User: The target is a HEPN domain-containing protein.

Target sequence: MEIEKKKFEEMLKKAEELRKSGSFDLSMEEDLSIAVMNLVSIEEHLFFTASKTKDSKYLDILNEARGIRKELLGKMIPINEGESWCISKHLLAAAMRIMEVGTKLLSENKKEEAEKMFQNAYHLYSAFWGIRLKLIDVSAGDKSNGGMKGAEENGAKKPWTVEDIVEKLVDCCKE

Starting minibinder: RHYTMDEAAKMLKKAADEGLESIKEFVKELKKNAHSQRGMFTYFFVLFLIEPFFGEEVLKEVLQ

Structure prediction before any mutation:
């Protein structure tokens, strides 16, 4: 089976058009996703450091990091998207952590276990992009009525394992 | 070496003009050079963008 070259070129042209219009920039969006996952890791680390040292200055830094992370995530997933907002942070954090597990397994010469972890990380990262790009399609294409609350309205009709994962992670606002 | 997403998009466009084998080789190069967190997530994002356009058997070959 071969790639649909024409459709692939059309996707690249659309991405360039969105970049020029200011609606979507592939490189900036990639960097934002990586920044968000690292900020979540920083927040987690600061929480444990504050608890271990009993020094409240780490909680002040934690609040600053949380504020920045909410702002950067908001550039990709508006906070009014409800469950998509809550899930997106956890998808990025989990993808990063699972990728780190895979890296450690690889350093121990456990290639098959490492590859399974990398596949899991890839699927979670892909779920985030599935959510993000769906929002772009609504705002860039046509829709005044994008009353979309998360990704679950499309997941039930597609053979999409990633969307199935998103549905199962729906209740994450309190974490 | 490490690719930015802008460099990767440019290389993907060039590879698509040259044909499927060039796309396969570029994706294998991204995987080979994905030694850092940034490199791994760039590789994942490129793979996500091209996956709908590749057949399952082609993706298996690239992902090995």
């Amino acid at each position: 089976m071969e790639i649909e070259k024409k459709k692939f070129e059309e996707m690249l042209k659309k991405a360039e058009e969105l970049r020029k219009s200011g609606s979507f920039d592939l490189s900036m969006e990639e960097d934002l996703s990586i920044a968000v996952m690292n900020l979540v890791s920083i927040e987690e680390h600061l929480f444990f450091t504050a608890s271990k040292t009993k020094d409240s200055k780490y909680l002040d830094i934690l609040n600053e990091a949380r504020g920045i992370r909410k702002e950067l995530l908001g550039k990709m997933i508006p906070i009014n998207e409800g469950e998509s907002w809550c899930i997106s942070k956890h998808l990025l954090a989990a993808a990063m952590r699972i990728m780190e597990v895979g890296t450690k397994l690889l350093s121990e010469n456990k290639k098959e276990e490492a590859e399974k972890m990398f596949q899991n990380a890839y699927h979670l990262y892909s779920a985030f992009w599935g959510i993000r790009l769906k929002l772009i399609d609504v705002s860039a294409g046509d829709k005044s009525n994008g009353g979309m609350k998360g990704a679950e309205e499309n997941g039930a009709k597609k053979p999409w394992t990633v969307e199935d994962i998103v549905e199962k992670l729906v209740d994450c606002c309190k974490e | 070496r490490h690719y930015t997403m802008d460099e990767a998009a440019k290389m993907l466009k060039k590879a698509a003009d040259e044909g499927l084998e060039s796309i396969k080789e570029f994706v294998k190069e991204l995987k080979k050079n994905a030694h850092s967190q940034r490199g791994m997530f760039t590789y994942f994002f490129v793979l996500f963008l091209i996956e709908p356009f590749f057949g399952e058997e082609v993706l298996k070959e690239v992902l090995q």

Every structure and binding outcome here comes from prediction, not measurement.

The first design makes Asp17→Tyr and Phe48→Asn in the binder. Asp17 has a backbone hydrogen bond with target Lys5, and Phe48 rests on target Ser126, Trp129 and Leu133. What happens?

Expert: It ranks far lower than the start, with no reliable placement on the target. A small polar asparagine probably covers that largely nonpolar patch poorly, though Tyr17 may contribute.

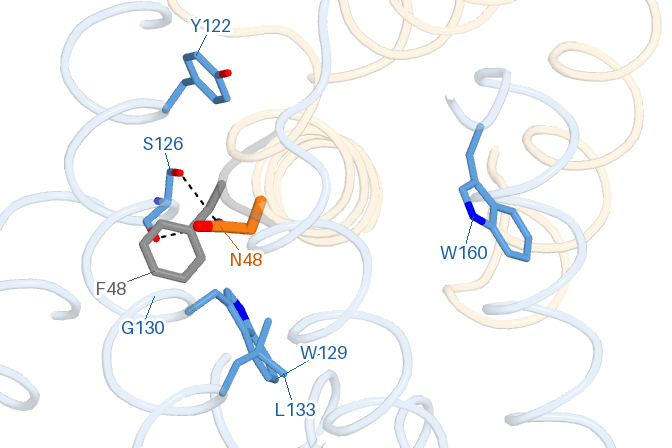
Phe48→Asn near target Ser126, Trp129 and Leu133, with the old side chain gray, the new one orange and target residues blue. Each close-up shows one of several predicted models, with close polar atoms joined by dashes; a bond that most other predictions lack is treated as absent in the text.

User: What about Phe44→Trp with Phe48→His? Phe44 sits among target Phe118, Ala121, Tyr122 and Tyr125, and Phe48 lies by target Trp129.

Expert: The pair is predicted to be very damaging, and the binding mode becomes uncertain. Tryptophan may overfill its site, or histidine may be too polar.

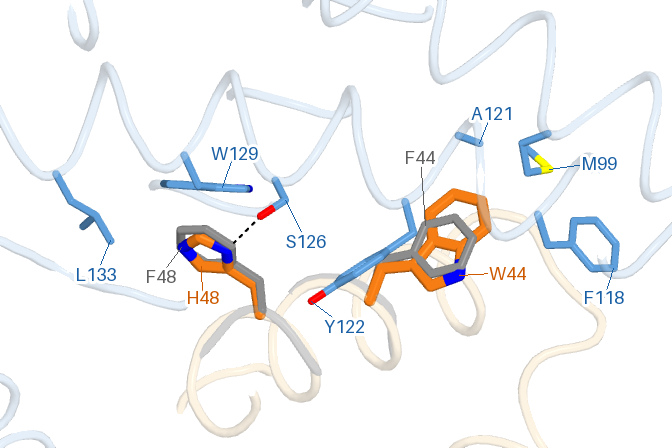
Phe44→Trp and Phe48→His near target Phe118, Tyr122 and Trp129.

User: And Leu12→Phe with Gln37→Pro? Leu12 touches target Phe8, while Gln37 hydrogen-bonds to target Asn38 and meets Met96 and Met99.

Expert: This ranks far lower, without a dependable pose. Proline lacks a backbone NH and could disturb the binder's third helix, while Phe12 could be too bulky.

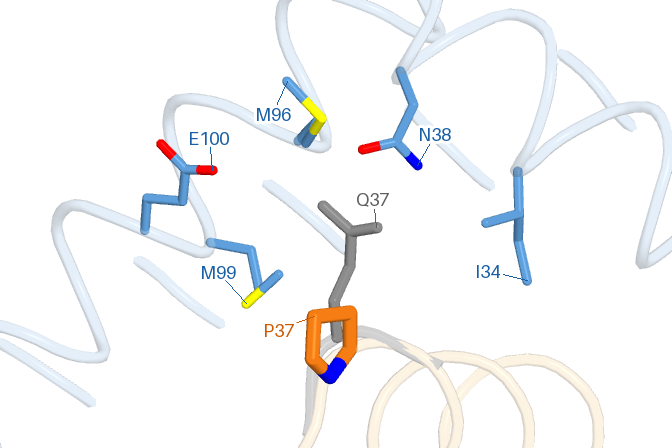
Gln37→Pro, overlaid on the earlier pose, near target Asn38, Met96 and Met99.

User: How do Asp17→Asn and Met40→Leu fare? Asp17 lies near target Lys5 and Glu9, and Met40 leans on target Met99 and Phe118.

Expert: They are predicted to weaken binding. No trustworthy pose emerges, so contacts cannot say whether the lost charge or the branched leucine matters.

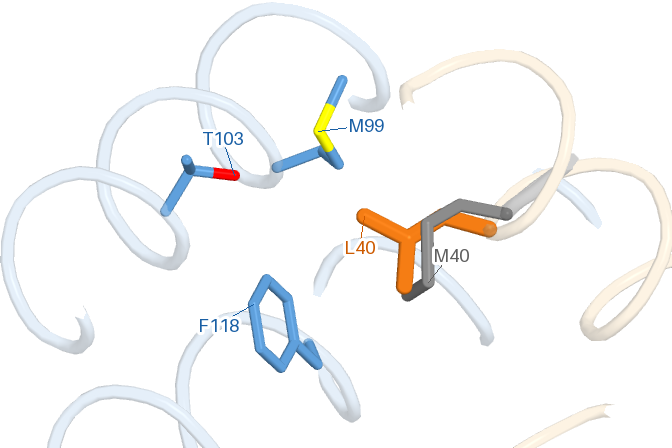
Met40→Leu near target Met99 and Phe118.

User: Next are Met5→Phe and Pro52→Val. Met5 lies against target Leu26, Ser27 and Glu30, while Pro52 has no consistent contact.

Expert: The modelled interaction gets much stronger, making this the running best. The binder shifts, and Phe5 reaches target Trp129 while keeping Leu26 and Glu30, the latter now with a backbone hydrogen bond. Val52 makes no lasting contact. Aromatic packing may help, as may removing a proline from a helix.

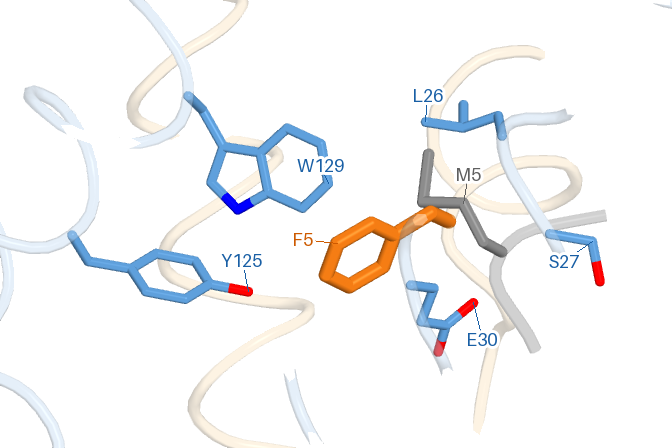
Met5→Phe near target Leu26, Glu30 and Trp129.

User: On that background, what do Ala9→Val and Gly19→Asp do? Ala9 only grazes target Phe8 and Leu12, and Gly19, in a loop, grazes target Met1.

Expert: Together they are predicted to be beneficial, and both join the running best. Val9 settles against target Leu26, while Asp19 merely brushes target Ile3. Valine plausibly fills a small hydrophobic gap, though its effect is not isolated.

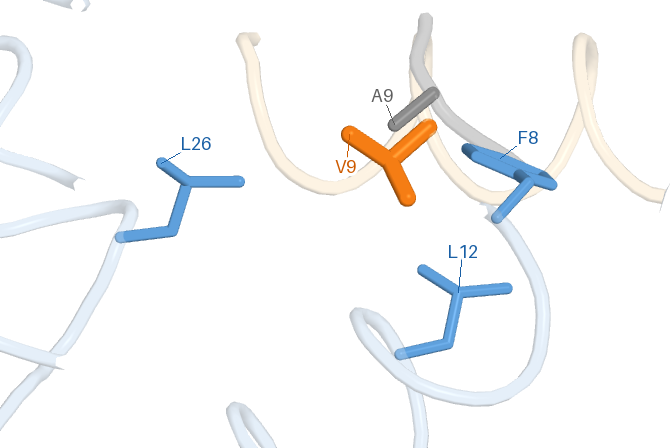
Ala9→Val near target Phe8, Leu12 and Leu26.

User: Consider Leu47→Phe and Phe53→Trp. Leu47 contacts target Tyr122, with a backbone hydrogen bond, and Phe53 nestles among target Lys7, Phe8, Met11 and Leu133.

Expert: The design ranks far below the running best. Phe47 keeps the Tyr122 contacts, but Trp53 leaves Lys7, Met11 and Leu133, lying by target Lys5 and Phe8 and hydrogen-bonding to the Glu4 backbone. The larger ring may not fit the original site.

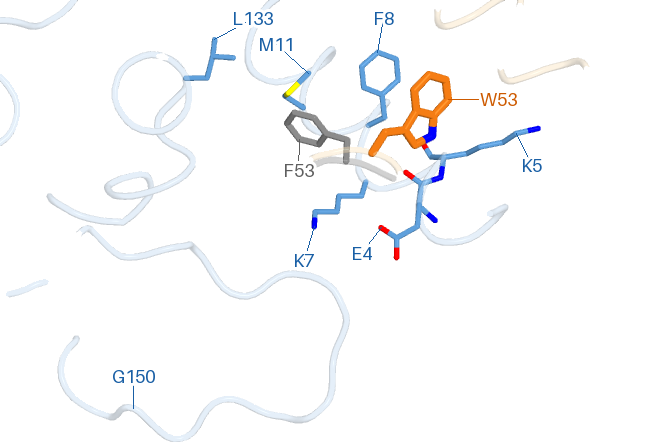
Phe53→Trp near target Glu4, Lys5, Phe8 and Met11.

User: What of Phe5→Met with Asp17→Glu? Phe5 touches target Leu26, Glu30 and Trp129, and Asp17 now forms a salt bridge with target Lys5.

Expert: The modelled interaction gets weaker. Met5 no longer reaches Trp129, and Glu17 gives up the salt bridge. Either loss could be responsible.

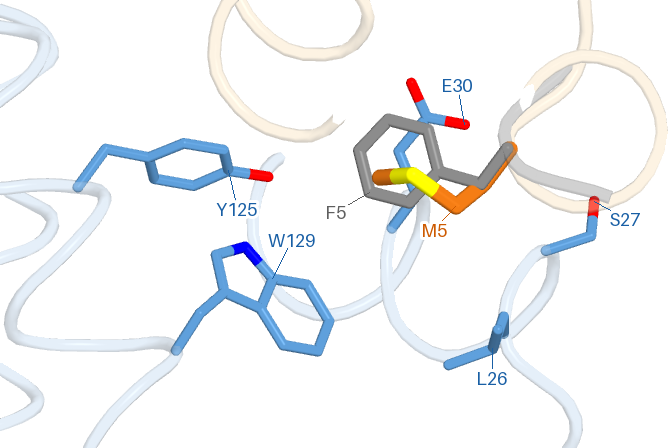
Phe5→Met near target Leu26, Glu30 and Trp129.

User: And Val9→Leu with Phe45→Tyr? Both old residues contact target Leu26, and Phe45 also meets target Trp129.

Expert: These are predicted to be deleterious. Leu9 turns to target Phe8 and Leu12, Tyr45 lies against target Glu30 and Trp129, and binder Phe5 loses Trp129. Neither new residue covers Leu26, suggesting that this hydrophobic cluster accommodates extra length or a hydroxyl poorly.

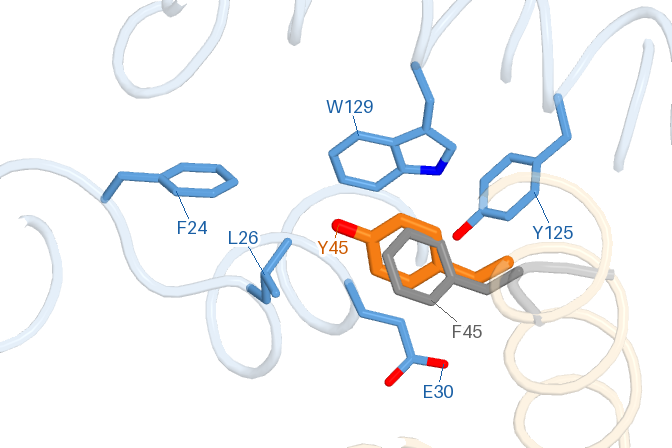
Phe45→Tyr near target Leu26, Glu30 and Trp129.

User: How about Asp6→Leu and Leu49→Gln? Asp6 is close to the like-charged target Asp25, and Leu49 hardly reaches target Met11.

Expert: They are predicted to weaken binding greatly, and the binder has no convincing placement. The old contacts don't explain this. Perhaps these residues support the binder's own fold.

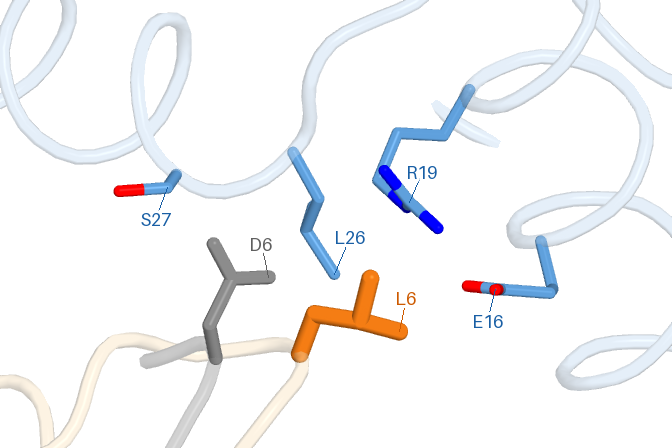
Asp6→Leu near target Arg19, Leu26 and Ser27.

User: Take Phe45→Val and Glu51→Phe. Phe45 lies on target Leu26 and Trp129, and Glu51 hydrogen-bonds to target Tyr122.

Expert: This design ranks much lower, and its docking is uncertain. Valine probably leaves a cavity, and a phenylalanine side chain cannot replace the glutamate's hydrogen bond.

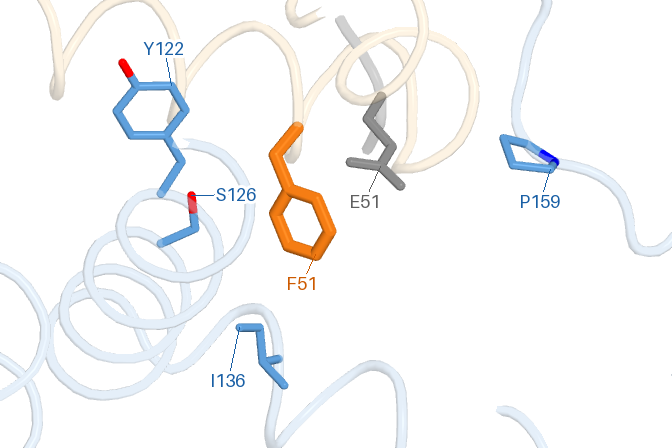
Glu51→Phe near target Tyr122 and Ser126.

User: What about Val52→Asp with Phe53→Leu? Val52 has no regular partner, while Phe53 touches target Lys7, Phe8, Met11 and Leu133.

Expert: The modelled interaction gets far weaker. Leu53 keeps those partners except Leu133, and Asp52 finds none. Leucine may underfill the site, or aspartate, a poor helix former, may unsettle the backbone.

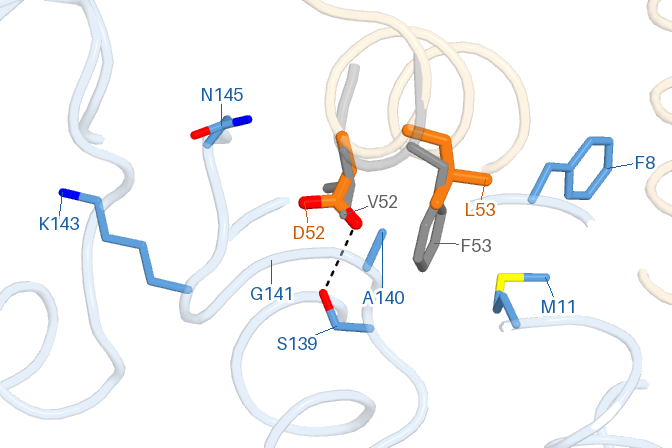
Val52→Asp and Phe53→Leu near target Phe8 and Met11.

User: And Asp19→Ser with Arg38→Glu? Asp19 skims target Ile3, while Arg38 forms salt bridges with target Glu30 and Asp31 and rests on Ile34.

Expert: The mutations are predicted to be neutral, so the running best stays. Ser19 still skims Ile3, and Glu38 has no stable target contact. The salt bridges seem dispensable, perhaps because water competes for those charges.

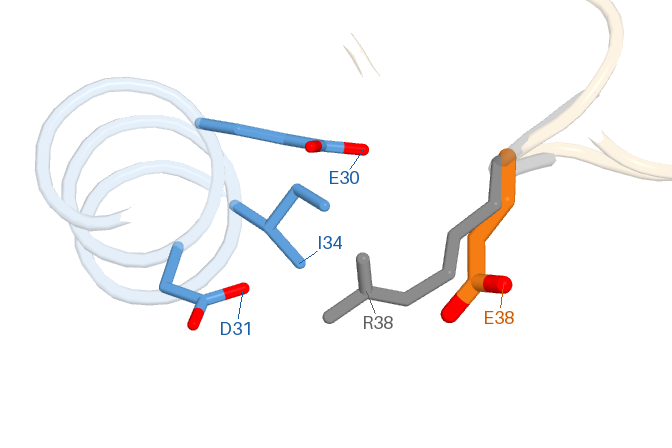
Arg38→Glu near target Glu30, Asp31 and Ile34.

User: How does Asp17→Glu fare with Phe48→His? Asp17 pairs with target Lys5. Phe48 covers target Ser126, Trp129, Gly130 and Leu133, with a backbone hydrogen bond to Tyr122.

Expert: The pair is predicted to be tolerated, ranking about level with the running best, which is kept. Glu17 scarcely touches Lys5. His48 loses Gly130 and Leu133 but retains the rest and hydrogen-bonds to Ser126, which may compensate. This points toward Met5 and Trp44 as the liabilities when these mutations appeared before, although Trp44 was on the starting background.

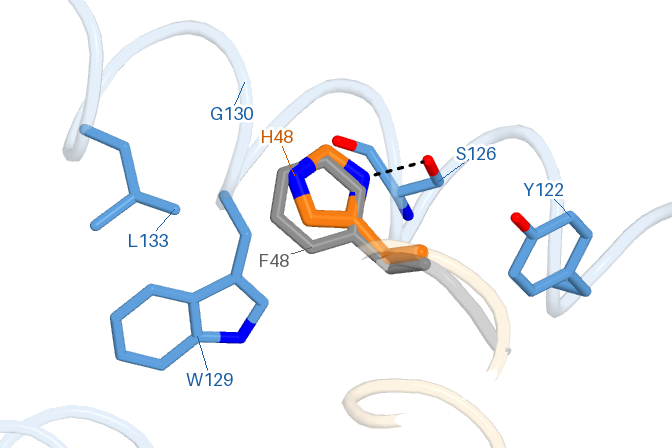
Phe48→His near target Tyr122, Ser126 and Trp129.

User: What do Val9→Ile and Leu12→Phe do? Val9 contacts target Leu26, and binder Leu12 contacts target Phe8.

Expert: They are predicted to be strongly deleterious. The pose moves: Phe12 stays on Phe8, but Ile9 leaves Leu26 and only brushes target Leu12, while binder Phe5 loses target Trp129. Added bulk on the binder's first helix probably displaces it.

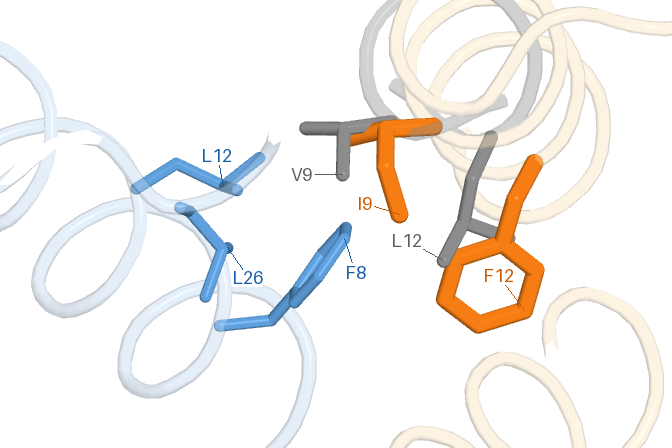
Val9→Ile and Leu12→Phe near target Phe8, Leu12 and Leu26.

User: And Leu20→Ala with Glu61→Arg? Both old residues touch target Met1, and Leu20 also touches target Ile3.

Expert: The ranking is essentially unchanged, and neither is carried forward. Ala20 keeps only Ile3, and Arg61 still meets Met1. This end of the target chain is probably flexible and undemanding.

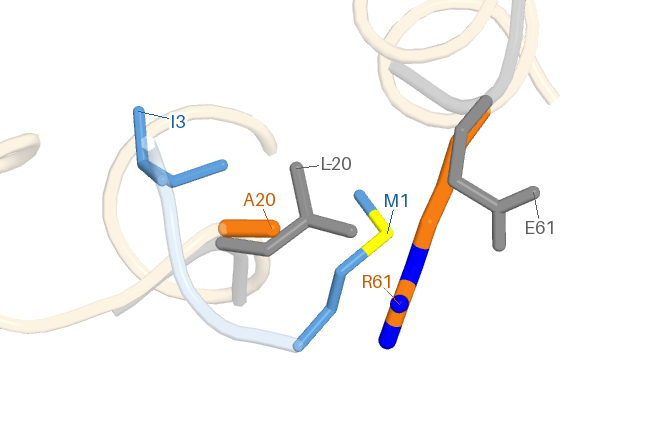
Leu20→Ala and Glu61→Arg near target Met1 and Ile3.

User: What about Phe5→Arg and Leu20→Ile? Phe5 lies against target Leu26, Glu30 and Trp129, and Leu20 against target Met1 and Ile3.

Expert: The design ranks far lower. Ile20 preserves its contacts. Arg5 gains a salt bridge with Glu30 and a hydrogen bond to target Tyr125 but misses Trp129, and binder Val9 loses target Leu26. The polar gains apparently cannot replace hydrophobic packing, though Ile20 may share the blame.

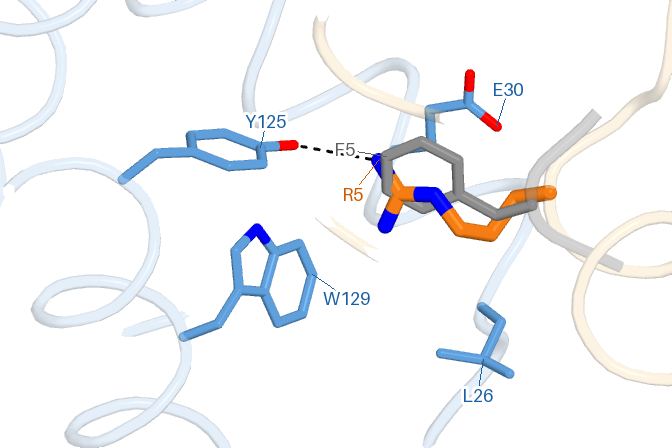
Phe5→Arg near target Glu30, Tyr125 and Trp129.

User: Which design is best overall, and what does this target want?

Expert: The best carries Met5→Phe, Ala9→Val, Gly19→Asp and Pro52→Val. It ranks far above the start and has a confidently predicted interface.

Best sequence: RHYTFDEAVKMLKKAADEDLESIKEFVKELKKNAHSQRGMFTYFFVLFLIEVFFGEEVLKEVLQ

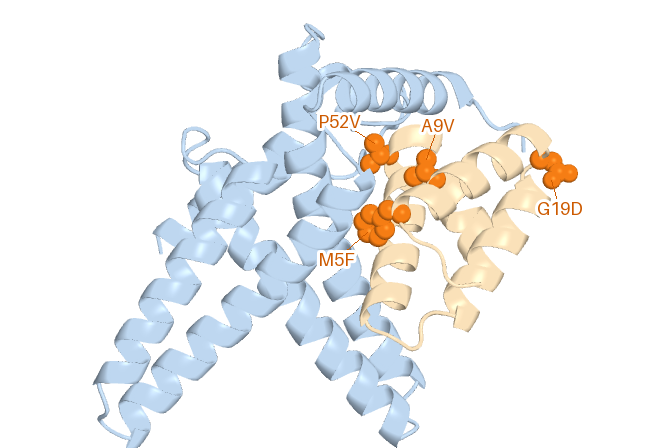
The final complex, with the target pale blue, the binder pale orange and the mutated side chains as orange spheres.

The predictions favor closely fitted hydrophobic side chains, although paired mutations leave individual roles inferred. Around target Leu26 and Trp129, they favor phenylalanine at binder positions 5 and 45 and a compact valine at 9. Binder Met40, Phe41 and Phe44 cover the surface formed by target Met99, Phe118, Tyr122 and Tyr125, and binder Glu51 hydrogen-bonds to Tyr122. Against target Phe8, binder Leu12 and Phe53 are favored. Binder position 48 appears to suit a ring, either phenylalanine or histidine, beside target Ser126 and Trp129.

Binder positions 19, 20, 38 and 61 look permissive, and the salt bridges from 17 and 38 seem optional. The predictions argue against extra bulk at 9, 12, 44 and 53, smaller side chains at 45 and 53, proline in the third helix, and trading the aromatic ring at 5 for a charge.